# A minibinder against a Sel1 repeat protein

The target was a Sel1 repeat family protein from an unclassified Rhodoferax, possibly a single domain of it: MKRMLILGMAVLTLGVSFSRASPAENAVAGQEQADHAKELQQLRPLADEGNAIAQFNLGVMYDVGRGVAQDYAQAVHWYRLAAMQGHAAAQFNLGGMYAQGQGLPQDFVRAHLWFNLAAVAGYAGAAKNRNSIARLMNPQQIDEAQKMARACQQRNFNECD

The starting binder had 63 residues: MKKFETAEELLAYYKKKLESGEFTDEDLENLIEQYDKLLKENGEGPNFGLFDFMKEYQASKLS

The two are predicted to dock like this:
Amino acid sequence: MKRMLILGMAVLTLGVSFSRASPAENAVAGQEQADHAKELQQLRPLADEGNAIAQFNLGVMYDVGRGVAQDYAQAVHWYRLAAMQGHAAAQFNLGGMYAQGQGLPQDFVRAHLWFNLAAVAGYAGAAKNRNSIARLMNPQQIDEAQKMARACQQRNFNECD
Amino acid sequence: MKKFETAEELLAYYKKKLESGEFTDEDLENLIEQYDKLLKENGEGPNFGLFDFMKEYQASKLS
């Protein structure tokens, strides 16, 4: 029985022209990326000085690859710094990074912890996401996460990770 | 409030609004309220669709 060769991989190297942007679309995308790169350059000194908003925004840029190549480890780094200062959106995103194992090993206990802290701060969608991952956890893990969240708040978000 | 049959339809609708720049705070509230409900109504377990949308939303707020 003769094996069928799969020619699709060789043909796929030719590329699909419809997925390519027009010259006008390329110019707009190039300006948007340059604007994002300039924004990153302006944010970096503020983030280095401990500005939580700048740390969060820099984390988002690494998370989605805007103005810089996507890098989940860098995103986690900046989110963690902002989250430890009580920045609710950074706490929410750090929780999601733990839940999905992005830039660090998956850890539902720490995901629940950070989503819960973001929910206490009133961040939209945090309580829903906390409850969603709780359905993937056992009672002991939930109890541990809740205890860690209380301790973390008492320490003003220091050494919560 | 617009009705959707699935959480996937809900996310797709609001992704389009987000990309067009027409996404509002009310839209965010509607999305959050409906998402988990639609998963349950269709017998779907939890997933990360809402979280992934929130990342896109946050990125759209960058200048």

All structures and binding changes here were computed, and none was confirmed by measurement.

The site was mostly helical. Along the binder's third helix, Phe51 lay against target Phe92, Asn93 and Gly96, Lys55 paired with target Asp63, and Gln58 hydrogen-bonded to target Asn93 and Tyr123. The second helix set Ile32 against target Ala124, Gly125 and Lys128, and the connecting loop reached target Arg135 and Leu136.

## The second helix and its neighbours

Honestly, the L28A variant looked like a large step backward in predicted binding. Binder Leu28 had only grazed target Ala124, but with alanine that touch disappeared, the binder shifted, and its Asp52 lost a hydrogen bond to target Gln100. The leucine may have helped position the helices.

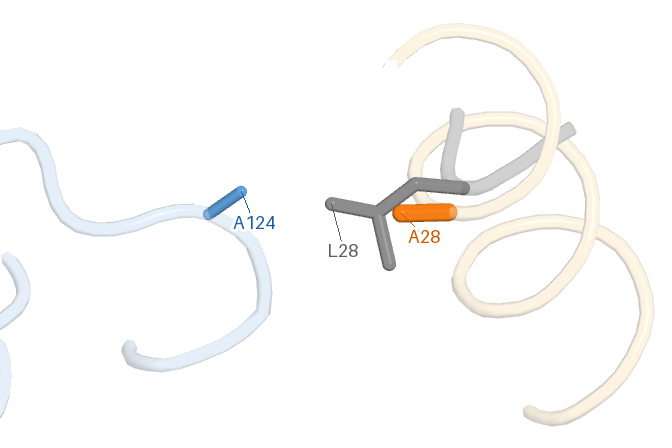
L28A beside target Ala124, with the old side chain gray, the new one orange and the target blue. In every panel, a dashed line is a polar contact in that particular model; a bond that most other predictions lack is treated as absent in the text.

With I32W, P46D, K55N and A59L, predicted affinity was far lower than at the start. No reliable docking emerged. Losing binder Lys55's salt bridge or crowding the Ile32 site with tryptophan could each have contributed.

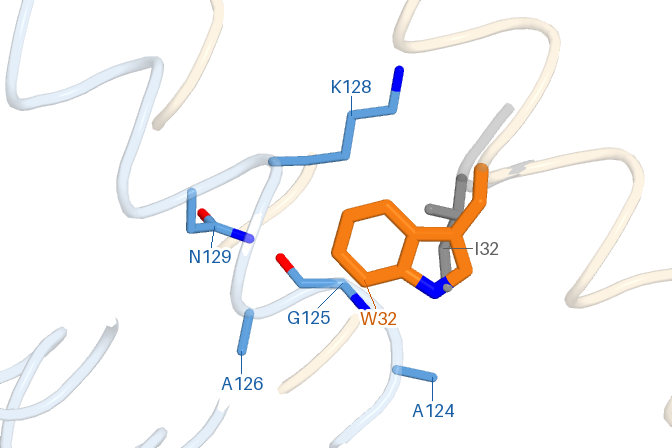
I32W overlaid on the earlier pose, near target Ala124, Gly125 and Lys128.

D36G, E44D, F48W and A59D made modelled binding much weaker. The binder's placement became uncertain. The set removed the acid paired with target Arg135 and put a charge where binder Ala59 had met target Val64, both plausible costs.

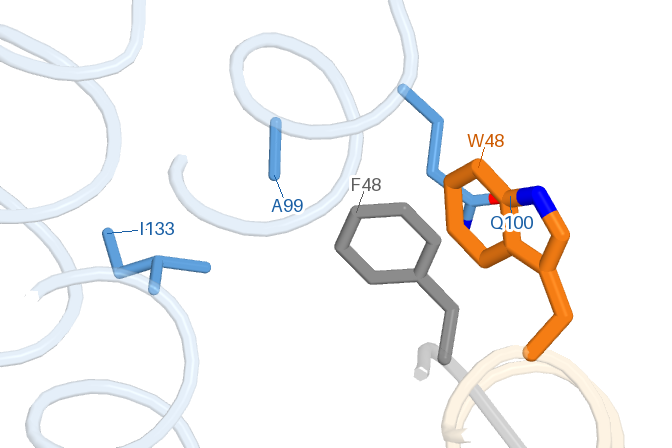
F48W overlaid on the earlier pose, near target Ala99, Gln100 and Ile133.

K40G looked like a step backward in the prediction. Binder Lys40 had merely brushed target Arg135, and glycine made no lasting contact. Glycine can loosen a helix, but the contacts themselves offered no explanation.

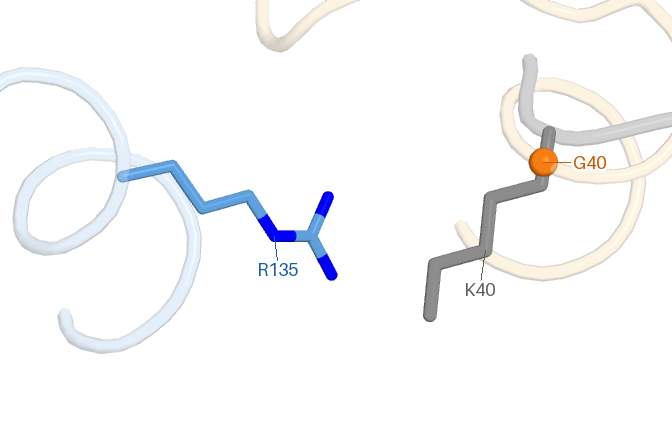
K40G beside target Arg135.

The computed affinity of the I32R and M54R variant was far below the starting design's. It had no dependable pose. Binder Met54 had rested on target Phe92 and Tyr123, so both replacements put long, charged side chains into positions that had provided hydrophobic packing.

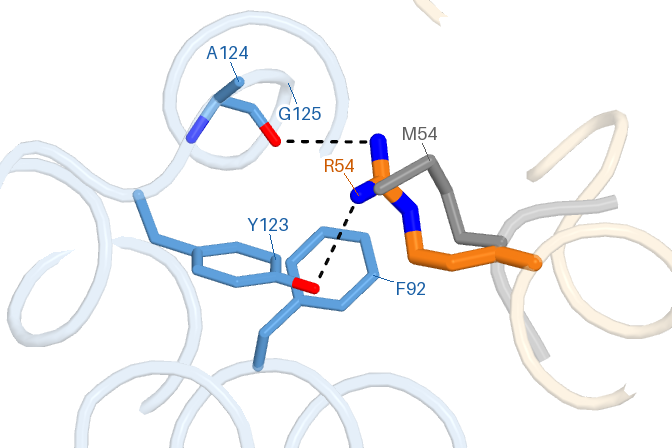
M54R near target Phe92, Tyr123 and Ala124.

L28I, L50F, F51L and A59K together made predicted binding much weaker. The complex could not be modelled with confidence. Losing binder Phe51's ring or bringing lysine up to target Val64 might have mattered, though neither was tested alone.

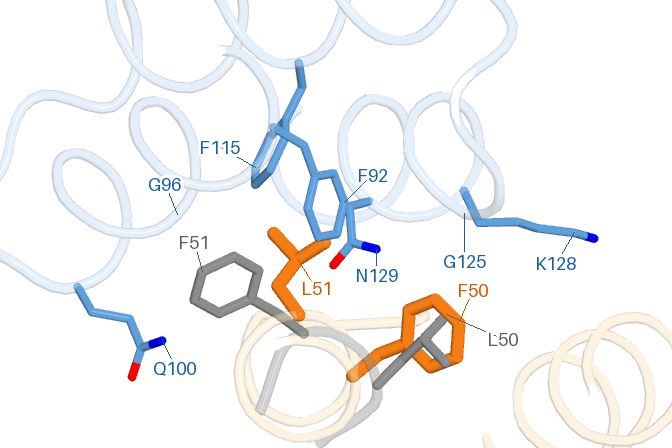
F51L and L50F overlaid on the earlier pose, near target Phe92, Phe115 and Asn129.

K40E looked like a setback for modelled binding. Glutamate might seem a natural partner for target Arg135, yet it formed no stable contact. With glycine also disfavored, binder Lys40 perhaps had a role within the binder itself.

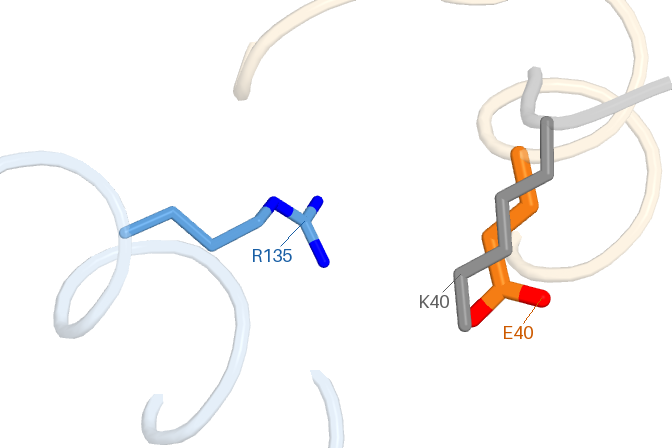
K40E beside target Arg135.

Seemingly, E33W lowered the predicted affinity relative to the start. Binder Glu33 had lightly touched target Lys128, while tryptophan found no partner. A loose electrostatic attraction may have been lost.

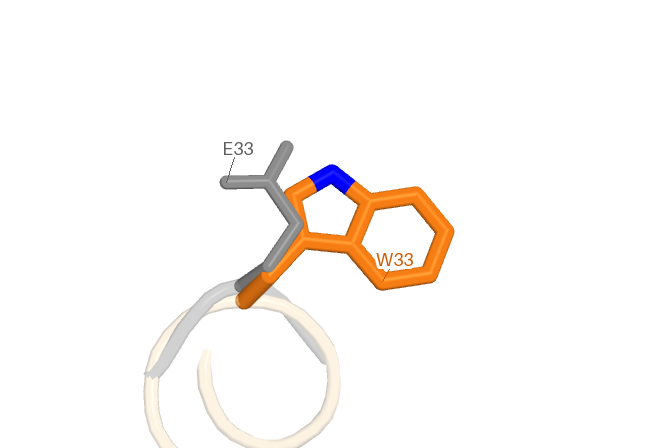
E33W, with no target residue close enough to draw.

## The connecting loop and the third helix

F48M, D52M, M54V and S63P made computed binding weaker. Binder Met48 only skimmed target Ala99 and Gln100, where phenylalanine had packed. Binder Met52 gave up the hydrogen bond to Gln100, and Val54 kept target Phe92 but lost Tyr123. A new backbone hydrogen bond from binder Pro63 to target Arg66 apparently did not compensate.

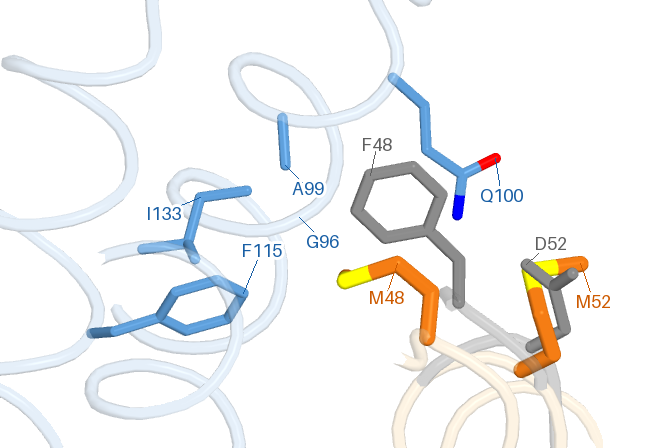
F48M and D52M near target Gly96, Ala99 and Gln100.

Honestly, M54Q looked like an improvement in predicted binding. Glutamine stayed against target Phe92 and exchanged methionine's packing on Tyr123 for hydrogen bonds to target Asn129 and the Ala124 backbone. Its amide probably suited the polar groups beside this aromatic patch while preserving much of methionine's reach. This became the best design so far.

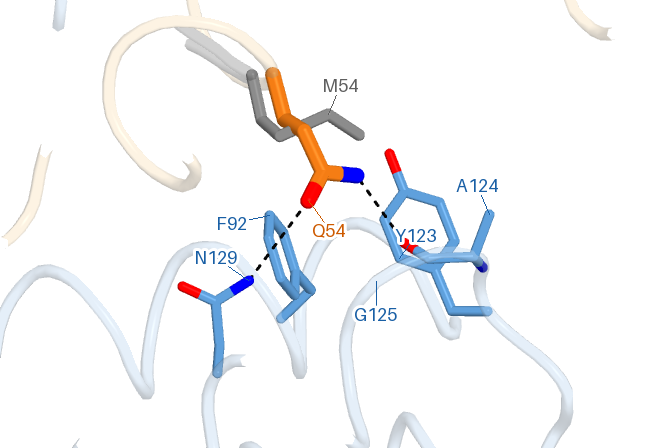
M54Q among target Phe92, Tyr123, Ala124 and Asn129.

Adding E19A, L39E, G45K and F48G raised the expected affinity above that of the M54Q design. Binder Leu39 and Gly45 had made no lasting contacts; now Glu39 hydrogen-bonded to target Ser132 and formed a salt bridge with Arg135, while Lys45 lay against target Leu136. Binder Asp36 switched from target Arg135 to Lys128, giving each basic residue its own acid. That may have outweighed the packing lost with binder Phe48, though no replacement was isolated. Binder position 19 stayed out of contact. All four were carried forward.

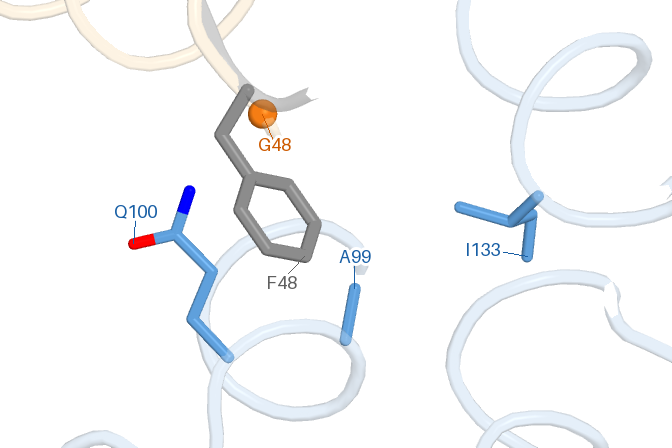
F48G near target Ala99, Gln100 and Ile133.

A19M, K45L, D52N and Q54K made modelled binding much weaker than in the best design so far. No trustworthy arrangement was found. Lysine cannot accept hydrogen bonds as binder Gln54's amide could, which was one possible cause among several.

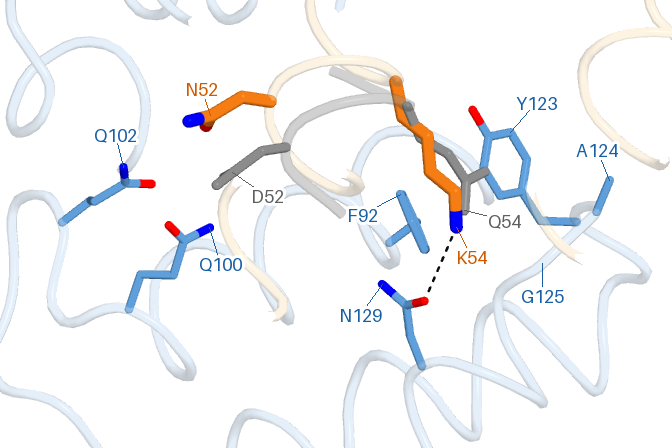
Q54K and D52N near target Phe92, Gln100, Ala124 and Asn129.

## Around the target's aromatic patch

The I32S and F51Q variant looked like a major loss in the prediction. Binder Ser32 kept target Lys128 but let go of Ala124 and Gly125. Binder Phe51 had by now been packing against target Gln100 and Phe115 as well, whereas glutamine made only glancing contacts and lost target Phe92. Both sites probably needed more nonpolar surface.

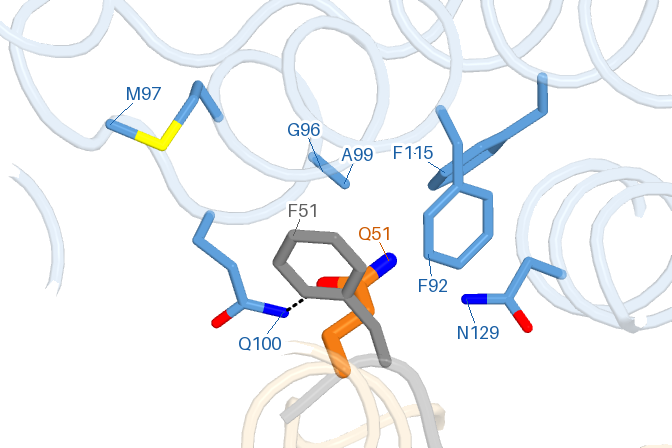
F51Q near target Phe92, Gly96, Gln100 and Phe115.

With E39G, F51Y, Q58Y and A59Y, computed affinity fell far below that of the best design so far. The binder moved, its Gly39 left target Ser132 and Arg135, and its Tyr58 lacked glutamine's hydrogen bonds to target Asn93 and Tyr123. Binder Tyr51 still reached target Phe92 and Phe115, so the lost polar contacts and added bulk may have mattered more.

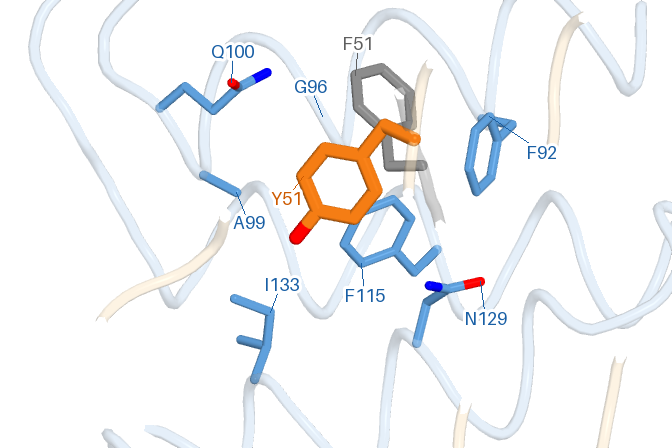
F51Y near target Phe92, Gly96, Gln100 and Phe115.

I32R, K55E, A59E and L62K made predicted binding much weaker. The binder could not be placed reliably. Its Glu55 would have faced a like charge in target Asp63, and the other replacements put charges at former nonpolar contacts, including those with target Val60 and Val64.

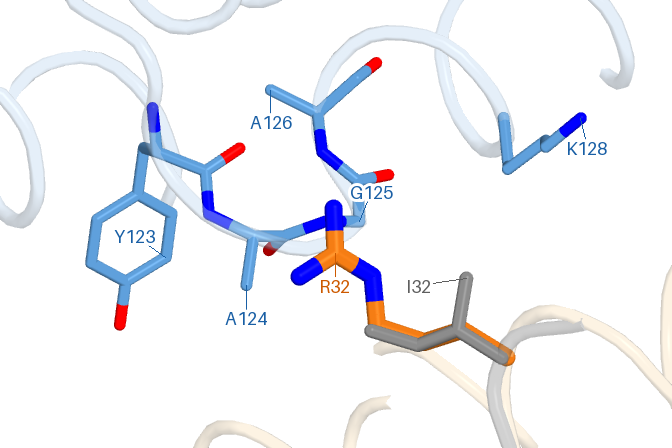
I32R overlaid on the earlier pose, near target Ala124, Gly125 and Lys128.

E39H with F51L looked like a long step backward for modelled binding. Histidine lost glutamate's links to target Ser132 and Arg135. Leucine retained most of phenylalanine's partners but not target Asn93, and hydrogen bonds from binder Glu44, Asp52 and Gln54 also disappeared. Either replacement could have loosened the fit.

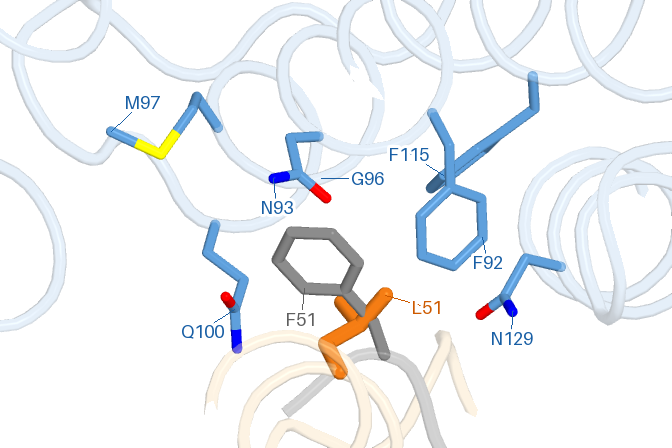
F51L near target Phe92, Asn93, Gly96 and Phe115.

## The edges of the interface

Seemingly, the S63N variant's predicted affinity was about the same as that of the best design so far, and it was not kept. Serine and asparagine at the binder's tip both just grazed the target's His36, Glu39 and Arg66, suggesting that little depended on this side chain.

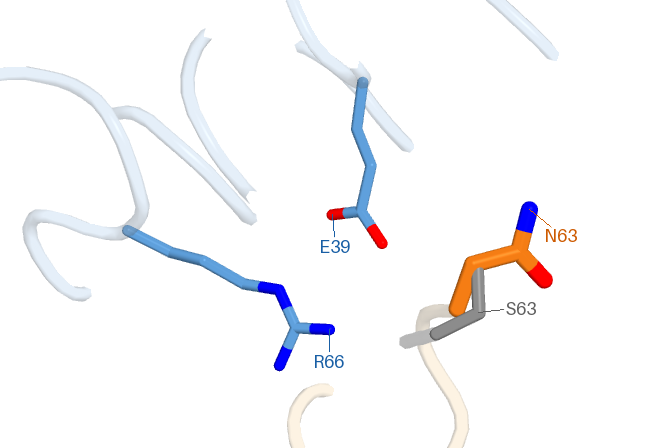
S63N near target Glu39 and Arg66.

A7S and D52K made computed binding stronger, and both were kept. Binder Lys52 hydrogen-bonded to target Gln100 as aspartate had, and also packed against it, plausibly through its longer aliphatic stem. The backbone of binder Phe51 gained a hydrogen bond to target Asn129. Binder position 7 had no steady contact before or after, so D52K was the likelier contributor, though it was not tested alone.

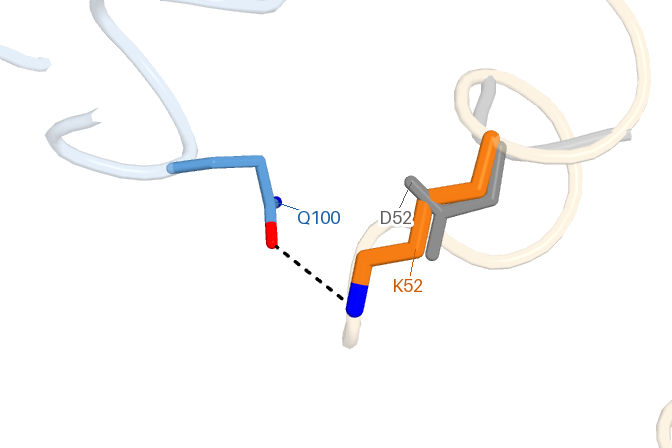
D52K beside target Gln100.

## The whole interface

The best design overall carried A7S, E19A, L39E, G45K, F48G, D52K and M54Q, had a confidently modelled interface, and was predicted to bind far better than the start: MKKFETSEELLAYYKKKLASGEFTDEDLENLIEQYDKLEKENGEKPNGGLFKFQKEYQASKLS

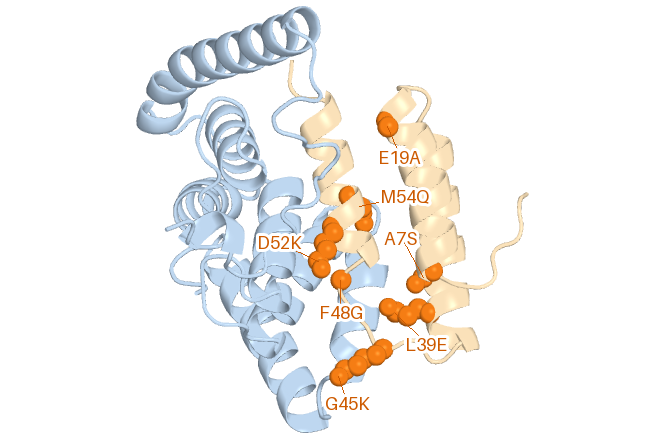
The final complex, with the target pale blue, the binder pale orange and side chains that differ from the start as orange spheres.

The predictions favored a binder with hydrophobic anchors: Phe51 against target Phe92, Gly96 and Phe115, and Ile32 over target Ala124 and Gly125. Binder Pro46, Ala59 and Leu62 extended that packing to target Leu136, Val64 and Val60, respectively.

Around these, they favored matched polar groups: glutamine at 54 for target Ala124 and Asn129, glutamine at 58 for target Asn93 and Tyr123, acids at 36 and 39 for target Lys128 and Arg135, and lysines at 52 and 55 for target Gln100 and Asp63. Of all these preferences, only Gln54 was isolated by a single replacement.

They disfavored combinations that put charges at binder positions 32, 54 or 59, replaced Phe51 or removed Glu39. They also argued for keeping binder Leu28, Glu33 and Lys40, whose replacement cost predicted affinity even though they hardly touched the target.